Nanobody variants against murein peptide ligase

A phenylalanine on a helix is the most distinctive residue of this site on murein peptide ligase (UDP-N-acetylmuramate:L-alanyl-gamma-D-glutamyl-meso-diaminopimelate ligase) from Gammaproteobacteria. Around it lie helices bearing aliphatic and polar side chains, and a loop carrying a histidine. The binder is a 120-residue nanobody.

Target sequence, possibly a single domain of the enzyme: MHIHILGICGTFMGSLAILARAKGHKVTGSDANVYPPMSTLLENQGIELIEGYDPQQLEPAPDMVIIGNAMTRGNPCVEAVLEKGLPYTSGHNVT

Starting nanobody: QWQLVESGGGLVQAGGSLRLSCTASGFIGPLILMGWYRQTAGNEREWVALISIDGETSYADSVKGRFTISRDNAKNTVYLQMNSLKPEDTAVYYCTAIEVGYNDTATVYWGQGTPVTVSS

The predicted pose of the binder on its target:
């Protein structure tokens, strides 16, 4: 399953990404602030990171988008998820 | 040598309560996430509750309002208070933790599992 995480570099969201990767999912994500130490931690787990919220990162479409708790309406990727009807959930509903 | 030591499982009547504990020792780096998964026969382990080092929590929908996760960072111990237990909560409960090592490498660890049986 391909899971894409918006706001991936926070401690909780990054931890969820690591758990999803350990379960065998393909994990990608983006954040406005992609830099060490969290970026190194995630990359060492085989998690592909994108700096910024260009909606082209949603092509090809992931199987699920996890929207980080700090994300808001107006964010280009959040708007693209809603506009395209992509499957999504918030961080409090993921394994 | 690292350890995750689980306790508190057992047999309980439906509607009852149990408190699971998991104490981590022998880790070099901080445990940025601790939590609980569970597994029934013939199924994959499923998420139950997670708590980060800064106290942010998340619960599976099936346990919200009934289970409470907490942690004591000084003791590296995570707790799961399970109230209003149902027969469908019957599973082996596994403690998990994520350690961040010196070189910014994350490792996921699992406990041995503690069985919980909820009788009707």
């Amino acid at each position: 399953m391909h899971i894409h995480i918006l706001g991936i570099c926070g401690t909780f969201m990054g931890s969820l990404a690591i758990l999803a990767r350990a379960k065998g999912h393909k994990v990608t994500g983006s954040d406005a602030n992609v830099y060490p130490p969290m970026s190194t931690l995630l990359e060492n787990q085989g998690i592909e990171l994108i700096e910024g919220y260009d909606p082209q990162q949603l092509e090809p479409a992931p199987d699920m988008v996890i929207i980080g708790n700090a994300m808001t309406r107006g964010n280009p990727c959040v708007e693209a998820v809603l506009e395209k009807g992509l499957p999504y959930t918030s961080g409090h509903n993921v394994t | 040598q690292w350890q995750l030591v689980e306790s508190g499982g057992g047999l309980v009547q439906a509607g009852g309560s149990l408190r699971l504990s998991c104490t981590a020792s022998g880790f070099i780096g901080p445990l940025i996430l601790m939590g609980w998964y569970r597994q029934t026969a013939g199924n994959e382990r499923e998420w139950v509750a997670l708590i980060s080092i800064d106290g942010e929590t998340s619960y599976a929908d099936s346990v919200k309002g009934r289970f409470t996760i907490s942690r004591d960072n000084a003791k590296n111990t995570v707790y799961l208070q399970m109230n209003s237990l149902k027969p469908e909560d019957t599973a082996v409960y596994y403690c998990t933790a994520i350690e961040v090592g010196y070189n910014d490498t994350a490792t996921v660890y699992w406990g041995q599992g503690t069985p919980v049986t909820v009788s009707s």

Every structure and effect described here is computed, not measured. Numbering runs sequentially along each chain, without an antibody scheme. All mutations are in the nanobody, and each variant is built on and compared with the baseline, meaning the best design so far.

1. In silico, isoleucine 53 to leucine together with aspartate 54 to asparagine should lower affinity for the target. Both original CDR2 residues only graze the target's Thr11, and the variant has no reliably placed complex to inspect. The altered branching or the lost negative charge could be responsible, but the pair cannot be separated. The starting design remains the baseline.

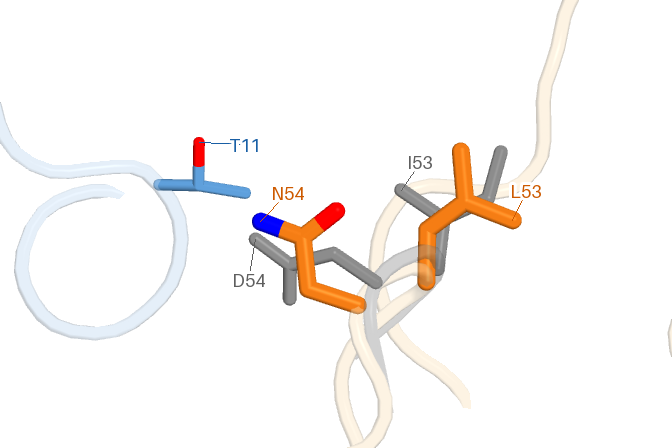
Isoleucine 53 to leucine and aspartate 54 to asparagine beside target Thr11, with old side chains in gray, new ones in orange and the target in blue. These views use one predicted model apiece and draw its polar contacts as dashes; some don't hold up in repeat predictions, and the text doesn't count them.

2. The leucine 33 to aspartate variant's predicted grip on the target is far looser than before. In the baseline, this CDR1 leucine rests against the target's Phe12, Ser15 and Leu19. With aspartate, no dependable binding arrangement emerges. A likely reason is the cost of stripping water from a carboxylate to bury it in a largely hydrophobic patch.

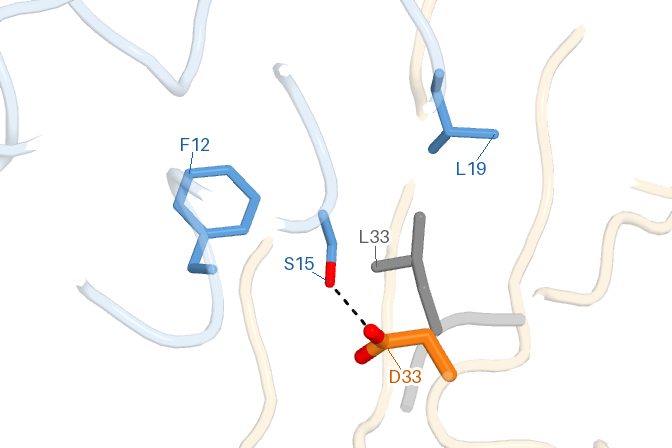
Leucine 33 to aspartate, with target Phe12, Ser15 and Leu19.

3. Threonine 57 to isoleucine has no expected effect on affinity. The CDR2 threonine just brushes the target's Phe12, and isoleucine makes no consistent contact. Trading a hydroxyl for more hydrocarbon seems to offer little here, so threonine stays.

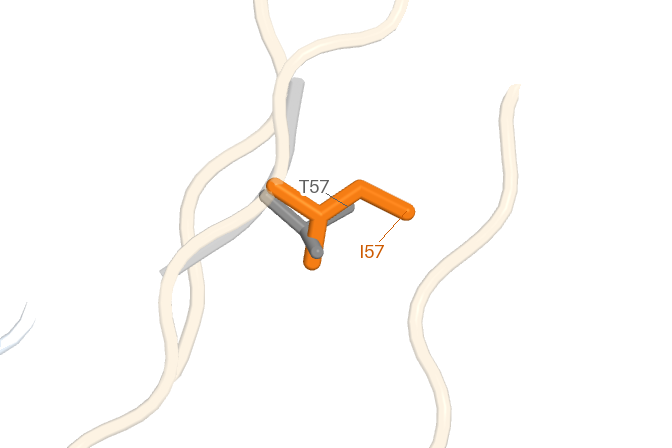
Threonine 57 to isoleucine, with no target residue near enough to draw.

4. The leucine 33 to isoleucine variant is modelled as a compromised binder. Its placement is uncertain, so the fate of the packing against target Phe12, Ser15 and Leu19 is unknown. Isoleucine is as greasy as leucine but branches closer to the backbone. Taken with the larger penalty for aspartate, this suggests that the position needs the proper shape as well as hydrophobicity.

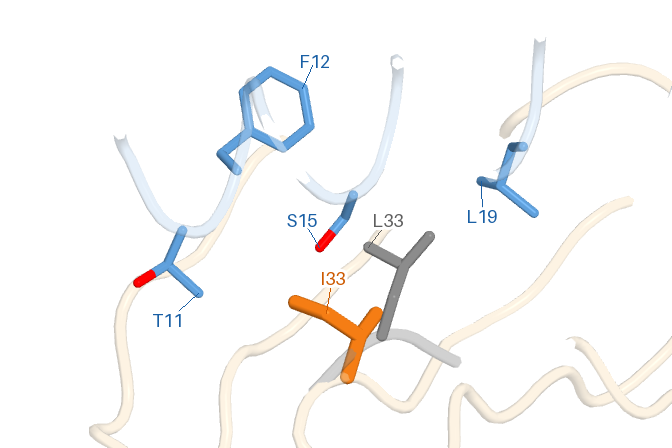
Leucine 33 to isoleucine, with target Thr11, Phe12, Ser15 and Leu19.

5. With tyrosine 59 to arginine and valine 108 to methionine, the interface is predicted to become weaker. In the baseline, Tyr59 in CDR2 skims the target's His92, while Val108 in CDR3 sits against its Leu19. The variant gives no trustworthy geometry, leaving it unclear whether the new charge, the longer methionine or both are at fault. Neither mutation is kept.

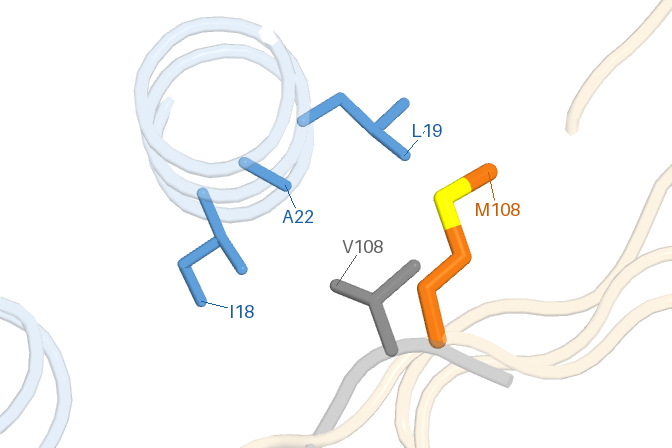
Valine 108 to methionine, with target Ile18, Leu19 and Ala22.

6. In silico, threonine 105 to glutamate should not alter affinity. Either residue at this CDR3 position makes only glancing contact with the target's Leu41, Asn44 and Gln45, so the charge can probably stay in water. Elsewhere, binder Ser58 stops packing against target His92, with no apparent net cost. The baseline is unchanged.

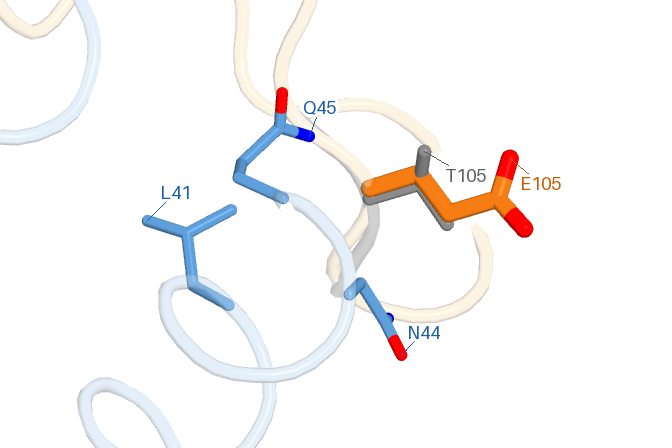
Threonine 105 to glutamate, with target Leu41, Asn44 and Gln45.

7. The isoleucine 32 to valine variant's computed hold on the target is looser. This CDR1 isoleucine only lightly touches target Thr11, Ser15 and Leu41, and the valine variant cannot be placed with confidence. Such faint contacts do not explain the loss, though the extra carbon may help support the loop.

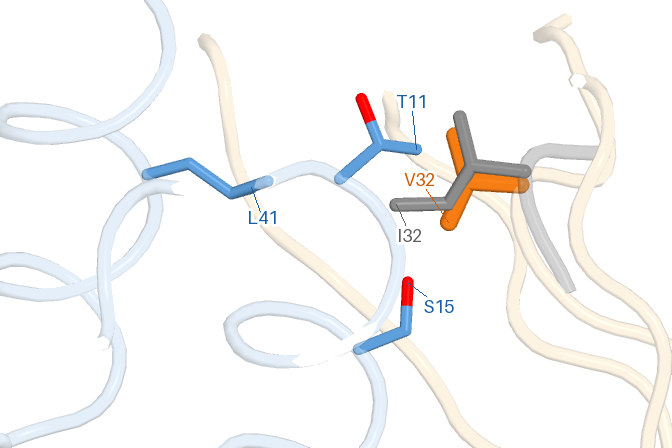
Isoleucine 32 to valine, with target Thr11, Ser15 and Leu41.

8. For isoleucine 32 to leucine plus threonine 57 to tryptophan, the predicted effect on affinity is beneficial. Binder Leu32 now packs against target Thr11, while Trp57 merely grazes the target's Phe12 and His92. A hydrogen bond from binder Glu56 to target Asn69 disappears. This variant alone cannot assign credit to either mutation, and both enter the baseline.

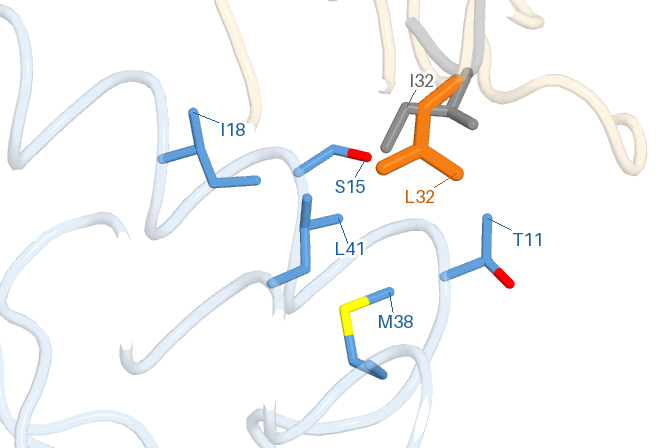
Isoleucine 32 to leucine, with target Thr11, Ser15, Ile18, Met38 and Leu41.

9. The aspartate 104 to tyrosine variant behaves as an improved binder in the prediction. This CDR3 position keeps its packing against target Thr40 and its backbone hydrogen bond to target Asn44, and now also reaches the target's Pro37. Aromatic rings sit well against proline, which may explain the gain. Tyr104 is carried forward.

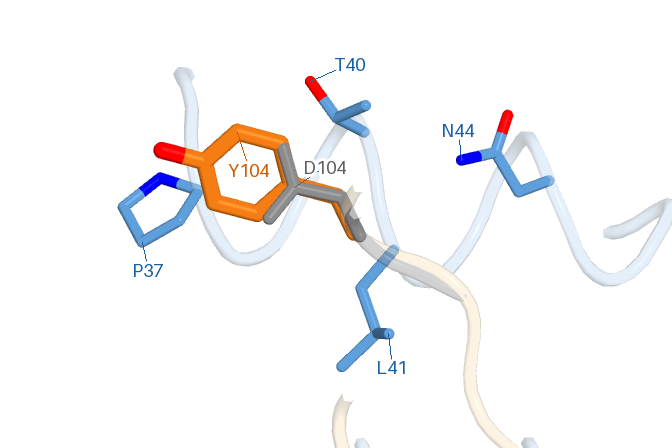
Aspartate 104 to tyrosine, with target Pro37, Thr40, Leu41 and Asn44.

10. On changing leucine 32 to isoleucine, the interface is expected to become neither stronger nor weaker. Packing against target Thr11 gives way to light touches on the target's Thr11, Ser15, Ile18 and Leu41, while binder Asp54 gains a hydrogen bond to that threonine. This reversal points to Trp57 as the likelier source of the gain in variant 8. Leu32 stays.

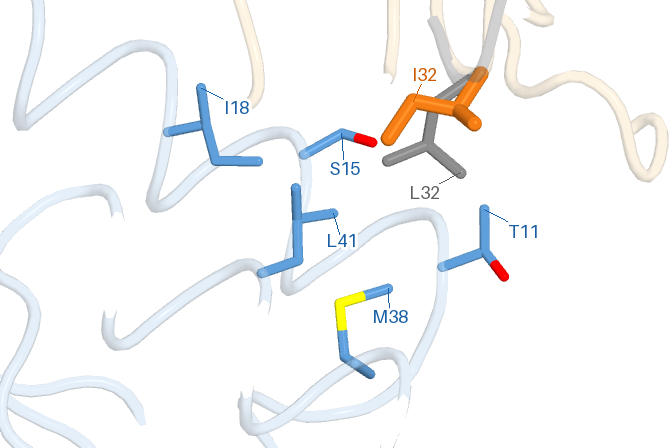
Leucine 32 to isoleucine, with target Thr11, Ser15, Ile18, Met38 and Leu41.

11. In silico, alanine 106 to serine should lower affinity. The CDR3 alanine nestles against target Ile18, Leu41 and Gln45, with a backbone hydrogen bond to the glutamine. Serine keeps that bond and adds another to the same residue, but packs only against the target's Ile18. The new bond apparently fails to repay the lost nonpolar fit, so alanine is retained.

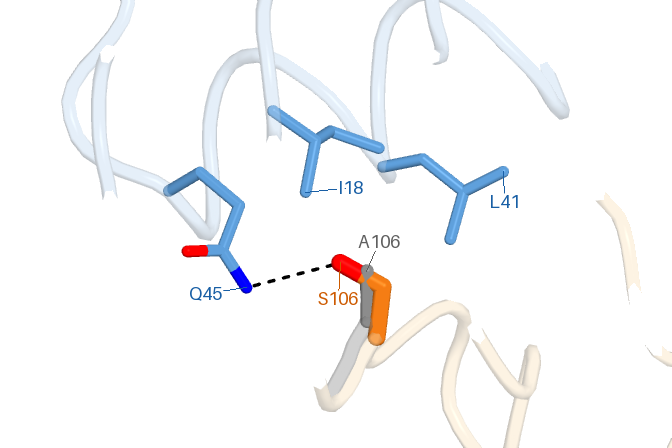
Alanine 106 to serine, with target Ile18, Leu41 and Gln45.

12. The serine 58 to aspartate variant's predicted grip is far tighter than before. The CDR2 serine lies against target Phe12 and His92 and hydrogen bonds to the target backbone at Gly91 and His92. Aspartate keeps only the phenylalanine contact, so its own contacts do not explain the result. In the binder's framework, however, Tyr37 gains packing against target Thr95, and Trp47 leaves target Val94 while picking up target Phe12 and Leu16. Releasing the target's loop may let the framework settle onto the hydrophobic helix. Asp58 joins the baseline.

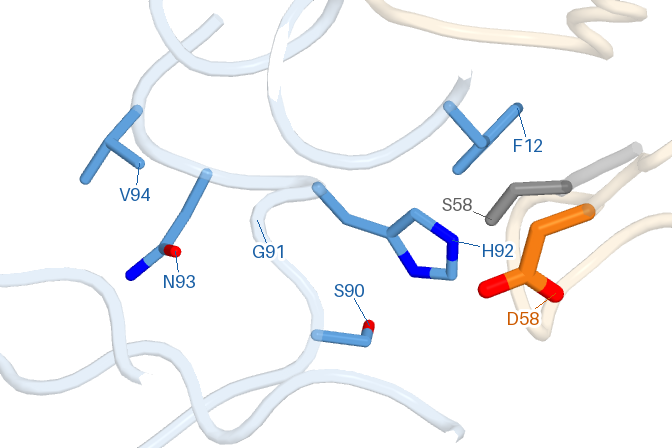
Serine 58 to aspartate, with target Phe12 and the stretch from Ser90 to Val94.

13. The computed effect of serine 52 to leucine on affinity is strongly detrimental. Serine in this CDR2 position sits against target Phe12, and leucine reaches target Thr11 as well. Yet binder Leu32 loses its packing against that threonine, and binder Leu33 against the phenylalanine. The salt bridge from binder Glu44 to target Lys23 also goes, although binder Arg45 gains a backbone hydrogen bond to the lysine and binder Val108 meets target Ala22. The bulkier side chain probably crowds CDR1 out of position, and serine stays.

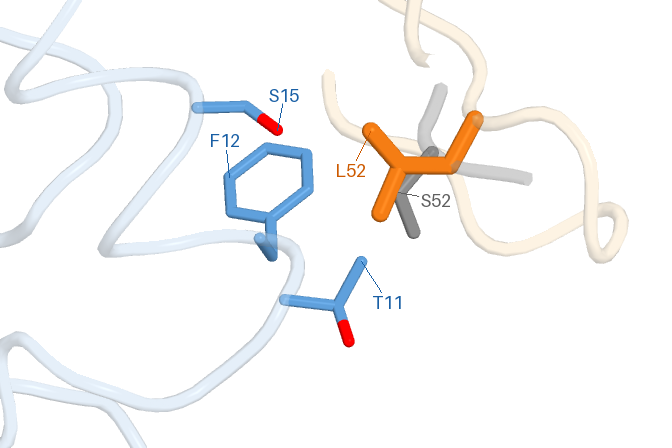
Serine 52 to leucine, with target Thr11, Phe12 and Ser15.

14. Leucine 32 to isoleucine, now with Asp58 present, is modelled as a binder equivalent to the baseline. Packing against target Thr11 again relaxes into marginal contact with the target's Thr11, Ser15, Ile18 and Leu41. Either isomer seems acceptable here, in contrast to binder position 33. Leucine is kept.

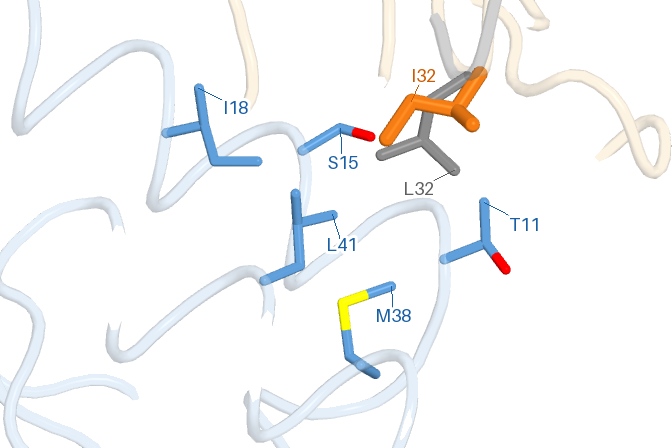
Leucine 32 to isoleucine, near target Thr11, Ser15, Ile18, Met38 and Leu41.

15. With tyrosine 104 to threonine, the interface is predicted to be about as strong as before. Threonine gives up target Pro37 but packs against target Thr40 and Leu41. The backbone hydrogen bond to target Asn44 survives, and binder Thr105 now rests against that asparagine. These contacts may compensate for the ring, suggesting that variant 9 could owe as much to removing aspartate as to adding tyrosine. Tyr104 remains.

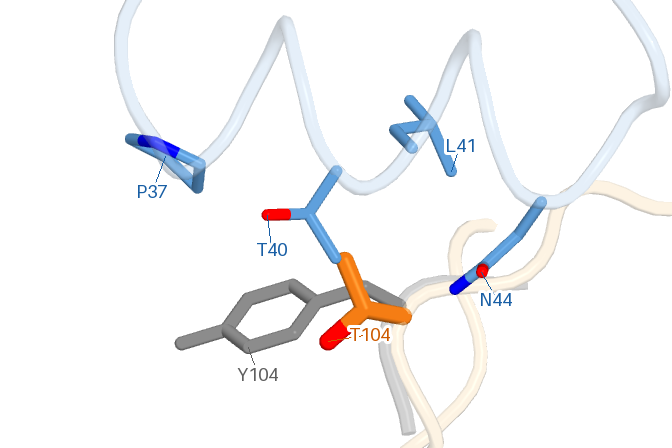
Tyrosine 104 to threonine, with target Pro37, Thr40, Leu41 and Asn44.

16. In silico, tryptophan 57 to threonine should reduce affinity. Both residues scarcely reach target Phe12, so the differences lie elsewhere. Binder Trp47 loses its packing against target Phe12 and Leu16, and binder Asp54 loses its hydrogen bond to target Thr11, though binder Val108 gains contact with target Ala22. Trp57 seems to act indirectly, perhaps by positioning CDR2 and the adjoining framework, and it is retained.

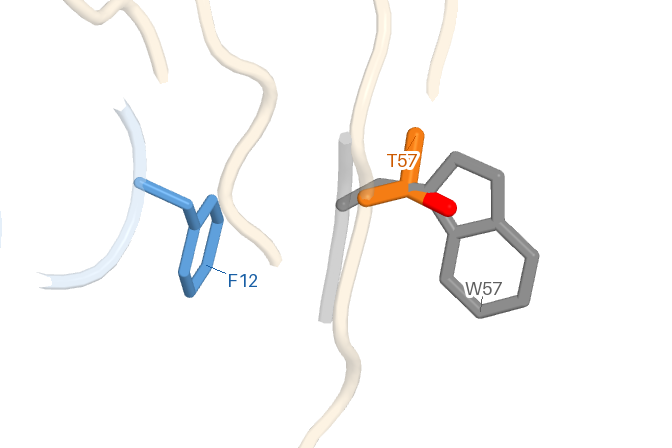
Tryptophan 57 to threonine, with target Phe12.

The best design overall is variant 12, which combines isoleucine 32 to leucine, threonine 57 to tryptophan, serine 58 to aspartate and aspartate 104 to tyrosine. It is predicted to bind far better than the starting nanobody, with a confidently modelled interface.

Final sequence: QWQLVESGGGLVQAGGSLRLSCTASGFIGPLLLMGWYRQTAGNEREWVALISIDGEWDYADSVKGRFTISRDNAKNTVYLQMNSLKPEDTAVYYCTAIEVGYNYTATVYWGQGTPVTVSS

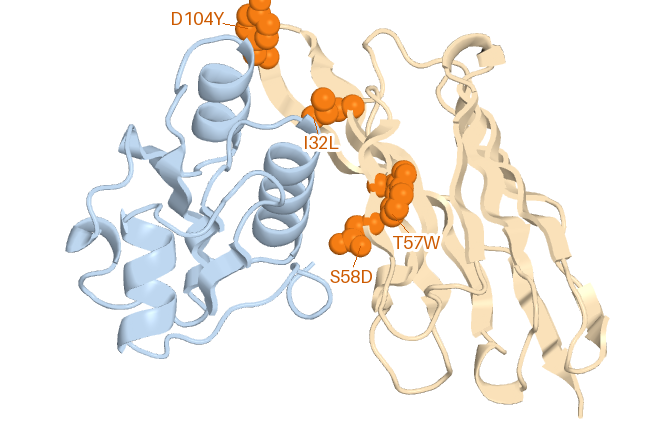
The final complex, with the target in pale blue, the binder in pale orange and the side chains that differ from the start as orange spheres.

The predictions favor a binder that closely surrounds the target's Phe12 and covers its Leu19. Binder Leu33, Trp47 and Leu50 supply hydrophobic packing around the phenylalanine, with Ser52, Glu56 and Asp58 also against it, while binder Ile98 and Val108 help cover the leucine. Among the residues tried, the preferences are leucine at binder position 33, a small serine at 52, tryptophan at 57 and aspartate at 58, the last two apparently acting through contacts elsewhere. Position 32 accepts leucine or isoleucine.

Along the target helix from Pro37 to Gln45, the predictions favor a CDR3 that makes backbone hydrogen bonds, with alanine at 106 and an uncharged tyrosine or threonine at 104. They argue against aspartate or isoleucine at 33, valine at 32, leucine's bulk at 52 and a hydroxyl at 106, and against the paired mutations tried at 53 and 54 and at 59 and 108. Be wary of any added contact that comes at the expense of existing hydrophobic packing.